# Reading the interface of a minibinder against human CDON

The target is an Ig-like C2-type domain of human CDON (cell adhesion molecule-related/down-regulated by oncogenes). Its binding site spans several β-strands and the adjoining loops, offering both exposed backbone and nonpolar side chains.

Target sequence: PYFTSEPLSAVQKLGGPVVLHCSAQPVTTRISWLHNGKTLDGNLEHVKIHQGTLTILSLNSSLLGYYQCLANNSIGAIVSGPATVS

Starting minibinder, 93 residues: SHNGREPIDLEPLAQYVDRKLAQAREAKRRGDMAEFERIIGEATAAVEGRVNQALRELDANEHLSPDVKRFFRDFLLSFRDEYYRRVAALRAS

Computed backbone of the complex, before any changes:
Amino acid sequence: PYFTSEPLSAVQKLGGPVVLHCSAQPVTTRISWLHNGKTLDGNLEHVKIHQGTLTILSLNSSLLGYYQCLANNSIGAIVSGPATVS
Amino acid sequence: SHNGREPIDLEPLAQYVDRKLAQAREAKRRGDMAEFERIIGEATAAVEGRVNQALRELDANEHLSPDVKRFFRDFLLSFRDEYYRRVAALRAS
């Protein structure tokens, strides 16, 4: 696979929203997210992950740091450059 | 960036495996089981060699977090496991 869009760093005040985009080809490529090198659980109250887009509804201090997008299919695996949320 | 950071690309290996398994299927259809086993042995060595090399390079990489390494390792092992499932199906057919 290859990225068609990698996440971009963002600056946001606490309580404000953050949206991080990630898209890859082929369109069937699976996408997931890391926060500070750790797998990001999509069950967090303030965080949504949908079709490669990570949305932070209300930023808090625990959500600051580095984000990376992971993408894989049956024949390849790639990791995006880090994007900082500060 | 189109390839991201530290990519693993097994497309050439996957294409090679597809060709080898097609050749093995034809040998089995003809009843040439010696040729079948020779082809499977060659493909297996290539898969194991490439996967093990990638695992060694991954283990030696000091720039990747443990979860990133787990992501790549799971990918490599899944490719190998799928290869063996394909071989088993071919033997049973």

All structures here are modeled rather than measured, so read every effect on binding as a prediction.

In the starting design, the binder's N-terminal segment pairs with the backbone of target I75, A77 and V79. Binder helix 1 meets target I75, while helix 3 lies across the strands and reaches the target's G37–T39 loop. Each mutant is compared with the incumbent, the best design so far, and a swap is carried forward only if it improves on that design.

## Helix 2 and the N-terminal segment

A34R leaves computed binding essentially unchanged. Neither alanine nor arginine makes a lasting target contact from this helix 2 position, so the added charge has no evident partner.

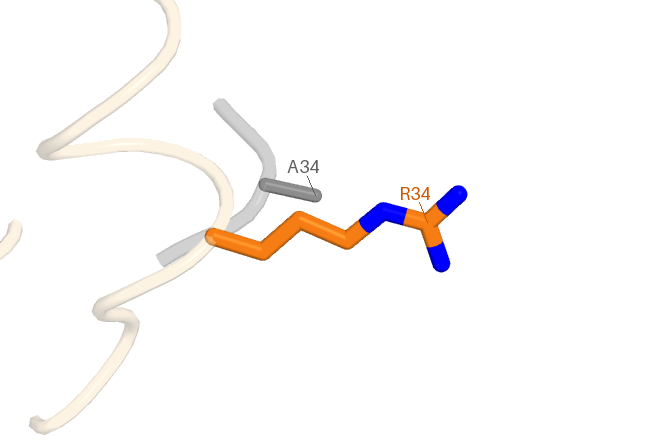
Binder swap A34R, with the old side chain gray and the new one orange; target residues, blue in these close-ups, are too distant to appear here. These views use one predicted model apiece and draw its polar contacts as dashes; the description keeps to bonds found in a majority of the models.

D9N scores level with the incumbent. The aspartate in the binder's strand only grazes target I75, and asparagine grazes I75 and G76, suggesting that the negative charge matters little.

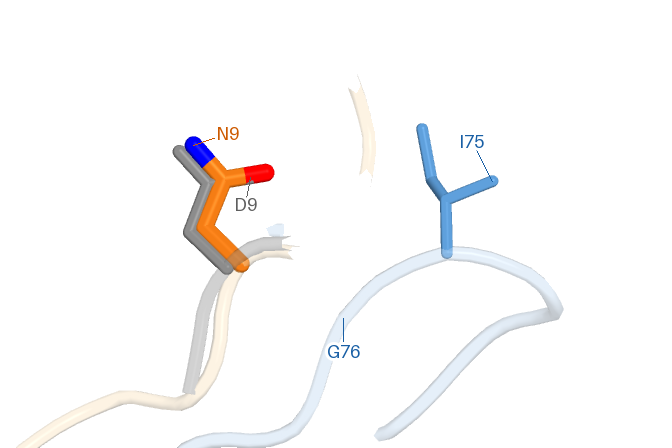
Binder swap D9N beside target I75 and G76.

H2P is predicted to be tolerated, without a gain. Histidine in the binder's N-terminal loop rests against target Y2 and shares a backbone hydrogen bond with target F3. Proline keeps neither contact, but a new salt bridge between binder R5 and target E6 may compensate.

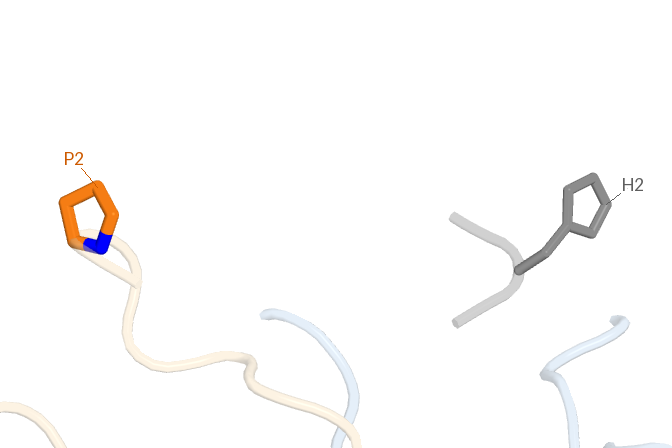
Binder swap H2P, with the old binder overlaid on the new pose and no target residue near enough to draw.

## Helix 3 and the N-terminal loop

With F72H, predicted binding holds steady. Phenylalanine on helix 3 lies against target A77, I78 and V79, whereas histidine retains only A77. A smaller, more polar ring apparently suffices.

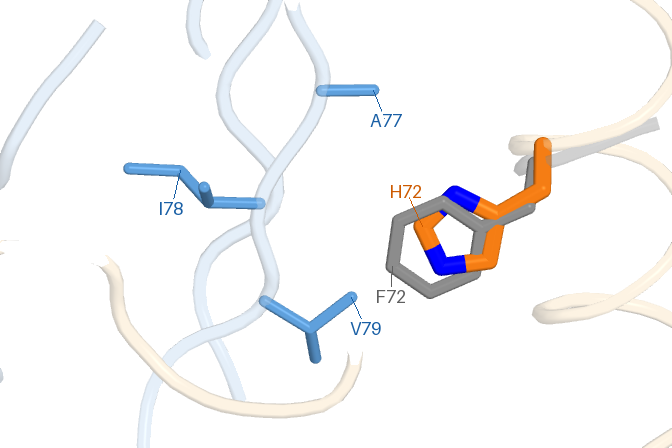
Binder swap F72H with target A77, I78 and V79.

F71L sends computed binding sharply down. The original helix 3 ring covers target L70, A71, N72, A77 and V79, and with leucine the binder cannot be placed reliably. Leucine is also hydrophobic, so the ring's breadth and flat shape probably matter.

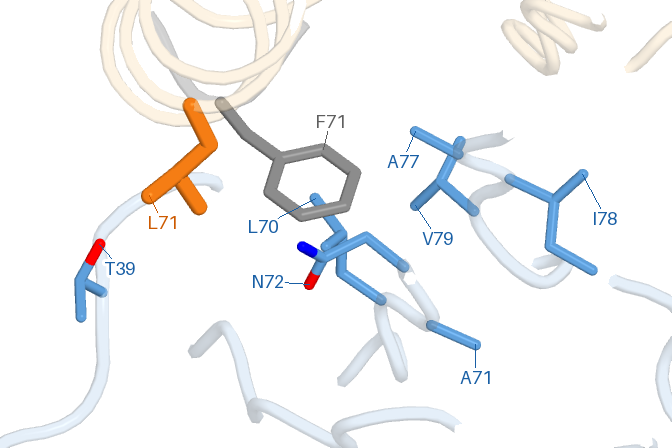
Binder swap F71L among target residues including L70, A71, N72, A77 and V79.

H2D scores about the same as the incumbent. Aspartate gives up histidine's contacts with target Y2 and F3, and binder R5 again forms a salt bridge with target E6. The loop seems to have alternative arrangements of similar value.

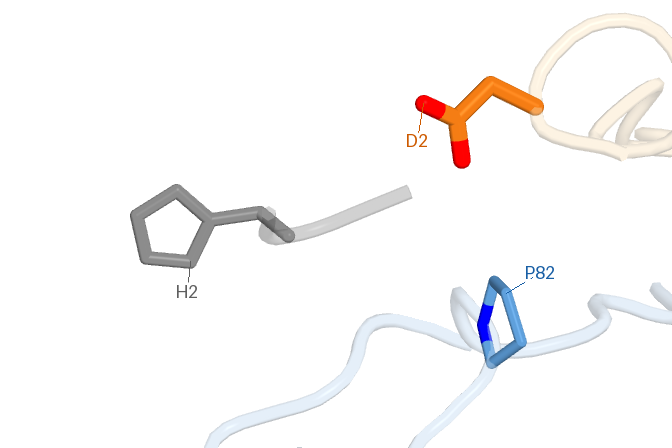
Binder swap H2D near target P82, with the old binder overlaid on the new pose.

## Around target I75, and the binder's N-terminus

A14I is predicted to be severely damaging. Alanine on helix 1 just brushes target I75, while isoleucine packs against it, so the contacts do not explain the loss. One possibility is that isoleucine, which branches at its β-carbon next to the backbone, fits this helical position poorly.

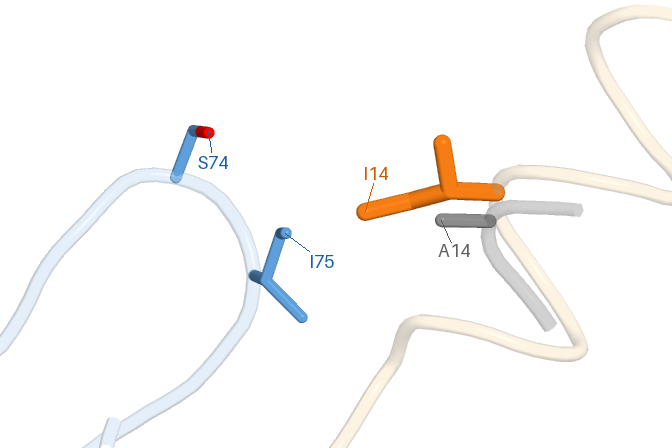
Binder swap A14I beside target S74 and I75.

Predicted binding is far weaker with F75L. This helix 3 phenylalanine lies over target I75, G76 and A77, and the leucine mutant has no dependable bound arrangement. Glycine leaves the target backbone exposed, which plausibly suits a flat ring better than a branched side chain.

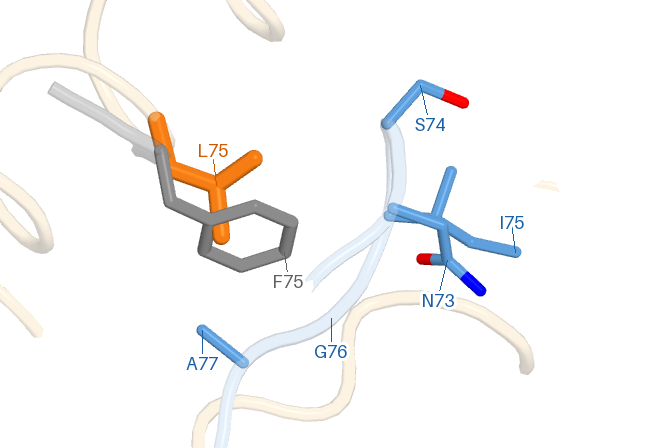
Binder swap F75L along target N73 through A77.

H2N makes no appreciable difference to computed binding. Asparagine loses the contacts with target Y2 and F3, this time with no new salt bridge. Those histidine contacts therefore look dispensable even without compensation.

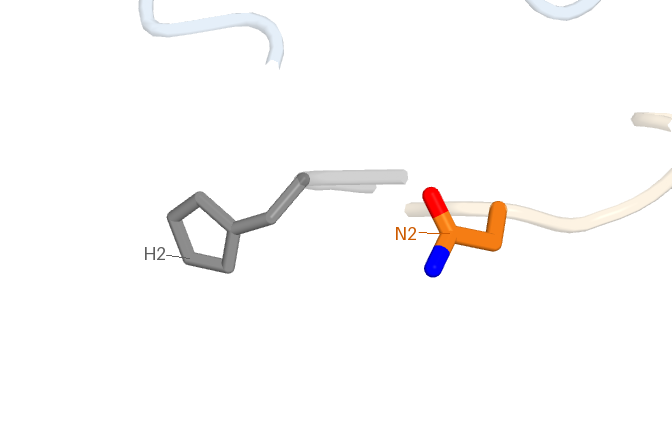
Binder swap H2N, with the old binder overlaid on the new pose and no target residue in drawing range.

L10I scores far below the incumbent. This binder loop residue keeps its backbone hydrogen bond to target I75 and now packs against it too. Elsewhere, binder F75 gains contact with target S74, while binder F71 loses target V79. Moving the side chain's branch may shift how the binder sits, though these contacts do not clearly account for so large a drop.

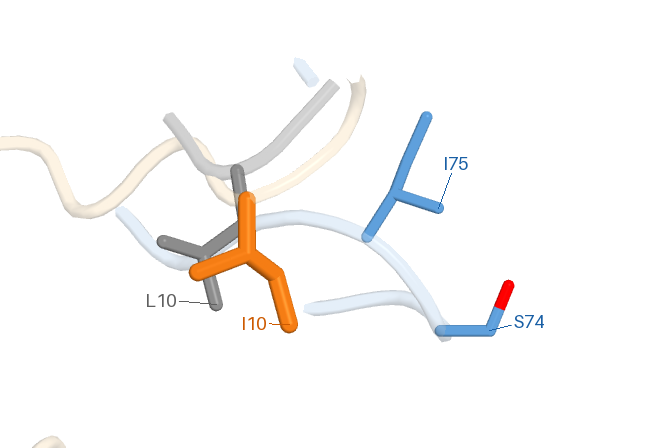
Binder swap L10I next to target S74 and I75.

## Helix 3 across the target strands

Computed binding falls steeply with F75D. The ring's packing on target I75, G76 and A77 gives way to an uncertain placement of the binder. Aspartate is short and costly to remove from water, probably a poor match for this largely nonpolar patch.

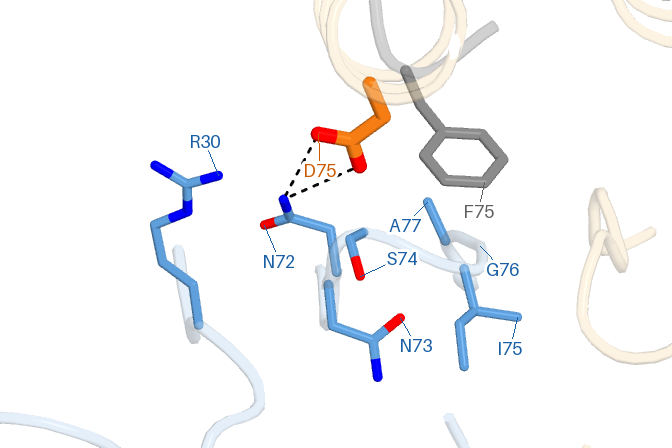
Binder swap F75D with target R30 and N72 through A77.

F71R makes predicted binding weaker. Arginine keeps target L70 and hydrogen-bonds to target S32, but drops the ring's contacts with A71, N72, A77 and V79. Binder P7, V68 and F72 gain packing on target I78, V79 and L70, respectively, apparently too little to replace the ring.

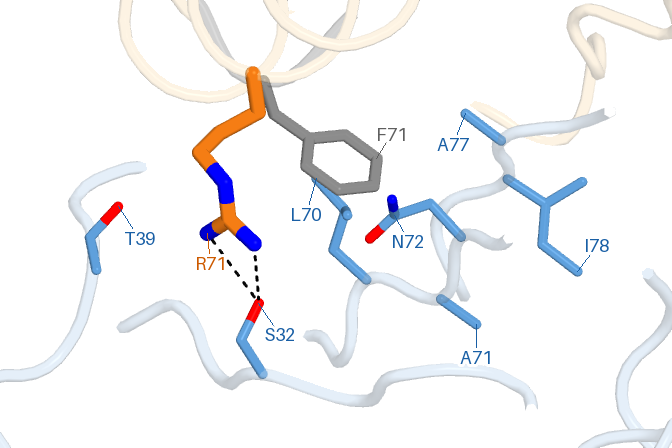
Binder swap F71R among target residues including S32, L70, A71, N72 and A77.

F75Y is predicted to be highly damaging. Tyrosine trades packing on target I75 for N72, keeps G76 and A77, and hydrogen-bonds to the backbone of target N73 and G76. Binder E11 also gains a backbone bond to target I75. However, binder D67 loses a hydrogen bond to target T39, and binder F71 loses target A71 and V79. Accommodating the hydroxyl may displace the rest of helix 3.

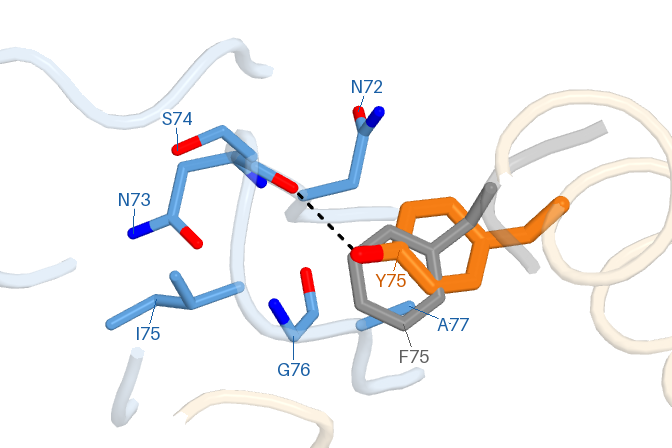
Binder swap F75Y along target N72 through A77.

F72I scores below the incumbent. Phenylalanine's packing on target A77, I78 and V79 disappears, with no stable contact in its place. Since histidine is tolerated, a ring may reach the target strand where isoleucine cannot.

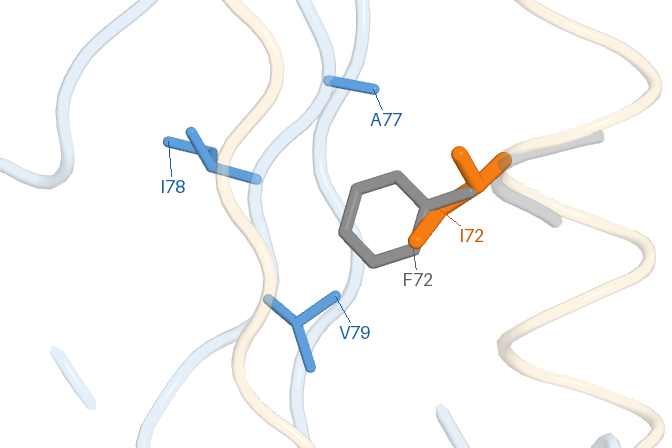
Binder swap F72I with target A77, I78 and V79.

With V68A, computed binding goes up, and this mutant becomes the incumbent. Valine on helix 3 lightly touches target L34 and V79, while alanine skims L34 and G37. Binder F71 also loses its packing on target V79, so the contacts offer no obvious reason for the gain. Alanine's small size or its preference for helices could contribute.

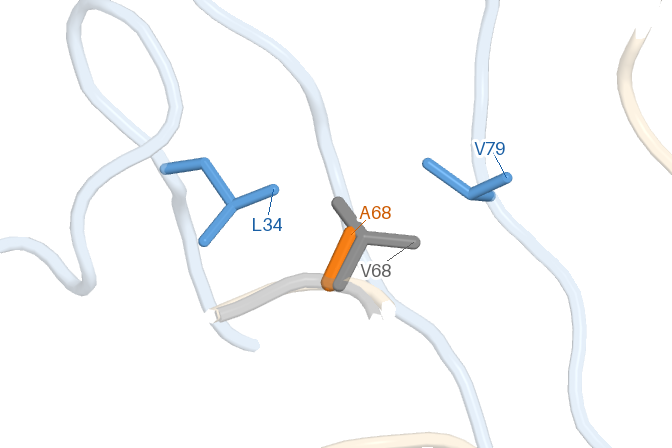
Binder swap V68A near target L34 and V79.

F71R, now added to V68A, makes predicted binding much weaker. In the incumbent, the ring contacts target L70, A71, N72 and A77, but arginine yields no trustworthy model of the complex. A long, charged side chain appears a poor substitute in either background.

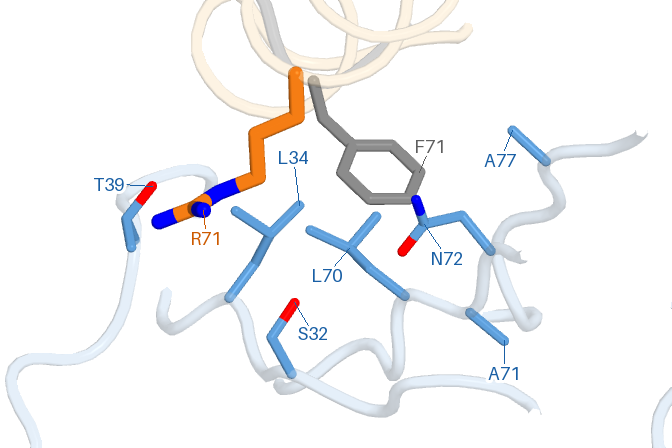
Binder swap F71R, overlaid on the earlier design's pose, with target residues including S32, L70, A71, N72 and A77.

Computed binding goes down with F72V. Like isoleucine, valine fails to maintain contact with target A77, I78 and V79, although binder F71 regains V79. This supports the inference that β-branched side chains lack the necessary reach or shape here.

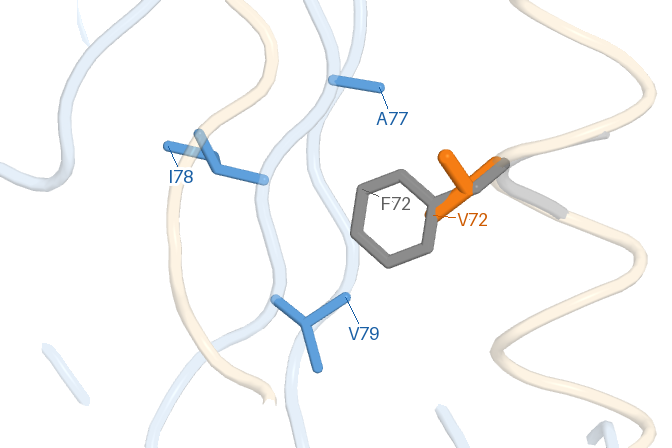
Binder swap F72V with target A77, I78 and V79.

## The paired strand and helix 1

P7S is predicted to be advantageous, and it joins V68A in the incumbent. Both proline and serine rest against target I78 from the binder's strand, so the differences lie nearby. Binder E6 gains a backbone hydrogen bond with target V79, the backbone of binder G4 bonds to target Q68, and binder R5 forms a salt bridge with target E6. Removing proline's backbone constraint may let the segment pair more fully.

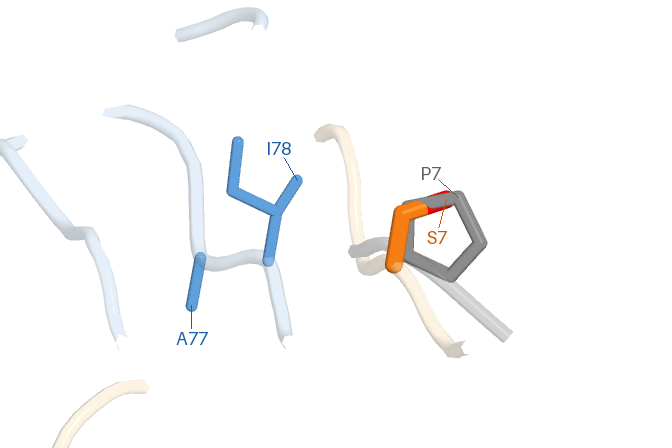
Binder swap P7S beside target A77 and I78.

A14F scores on a par with the incumbent and is not kept. Alanine already packs against target I75 in this background, as does phenylalanine, while binder R5 adds contact with target S80. Bulk alone thus seems unlikely to explain the A14I result, although the backgrounds differ.

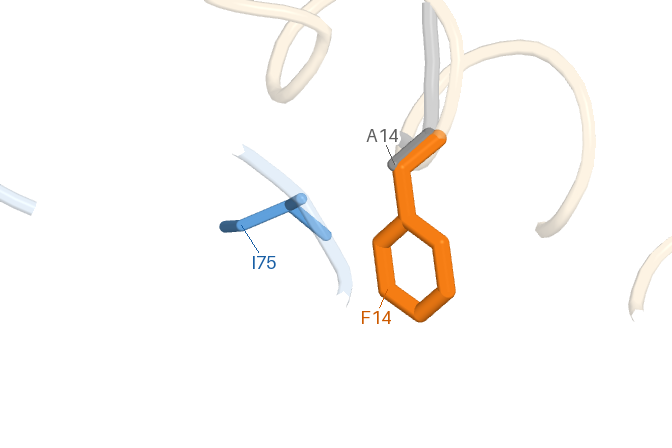
Binder swap A14F next to target I75.

## The whole interface

The best design overall is P7S/V68A, whose predicted binding is far stronger than that of the starting design.

Final sequence: SHNGRESIDLEPLAQYVDRKLAQAREAKRRGDMAEFERIIGEATAAVEGRVNQALRELDANEHLSPDAKRFFRDFLLSFRDEYYRRVAALRAS

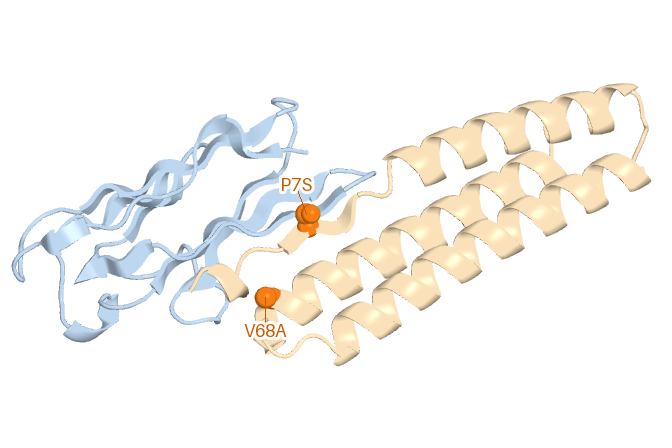
The final complex, with the target pale blue, the binder pale orange and the side chains changed by P7S/V68A as orange spheres.

The predictions favor a binder that combines backbone pairing with aromatic packing. Binder E6, I8 and L10 hydrogen-bond through their backbones to target V79, A77 and I75, while binder S65 and D67 provide polar contacts to the target's G37–T39 loop. On helix 3, phenylalanine is preferred over every alternative tried at positions 71 and 75, and position 72 accepts a phenylalanine or histidine ring. Serine is favored over proline at binder position 7, and alanine over valine at 68. Binder positions 2, 9 and 34 tolerate the swaps tried.

For stronger predicted binding, avoid leucine or charged replacements at binder positions 71 and 75, tyrosine at 75, isoleucine at 10 or 14, and isoleucine or valine at 72.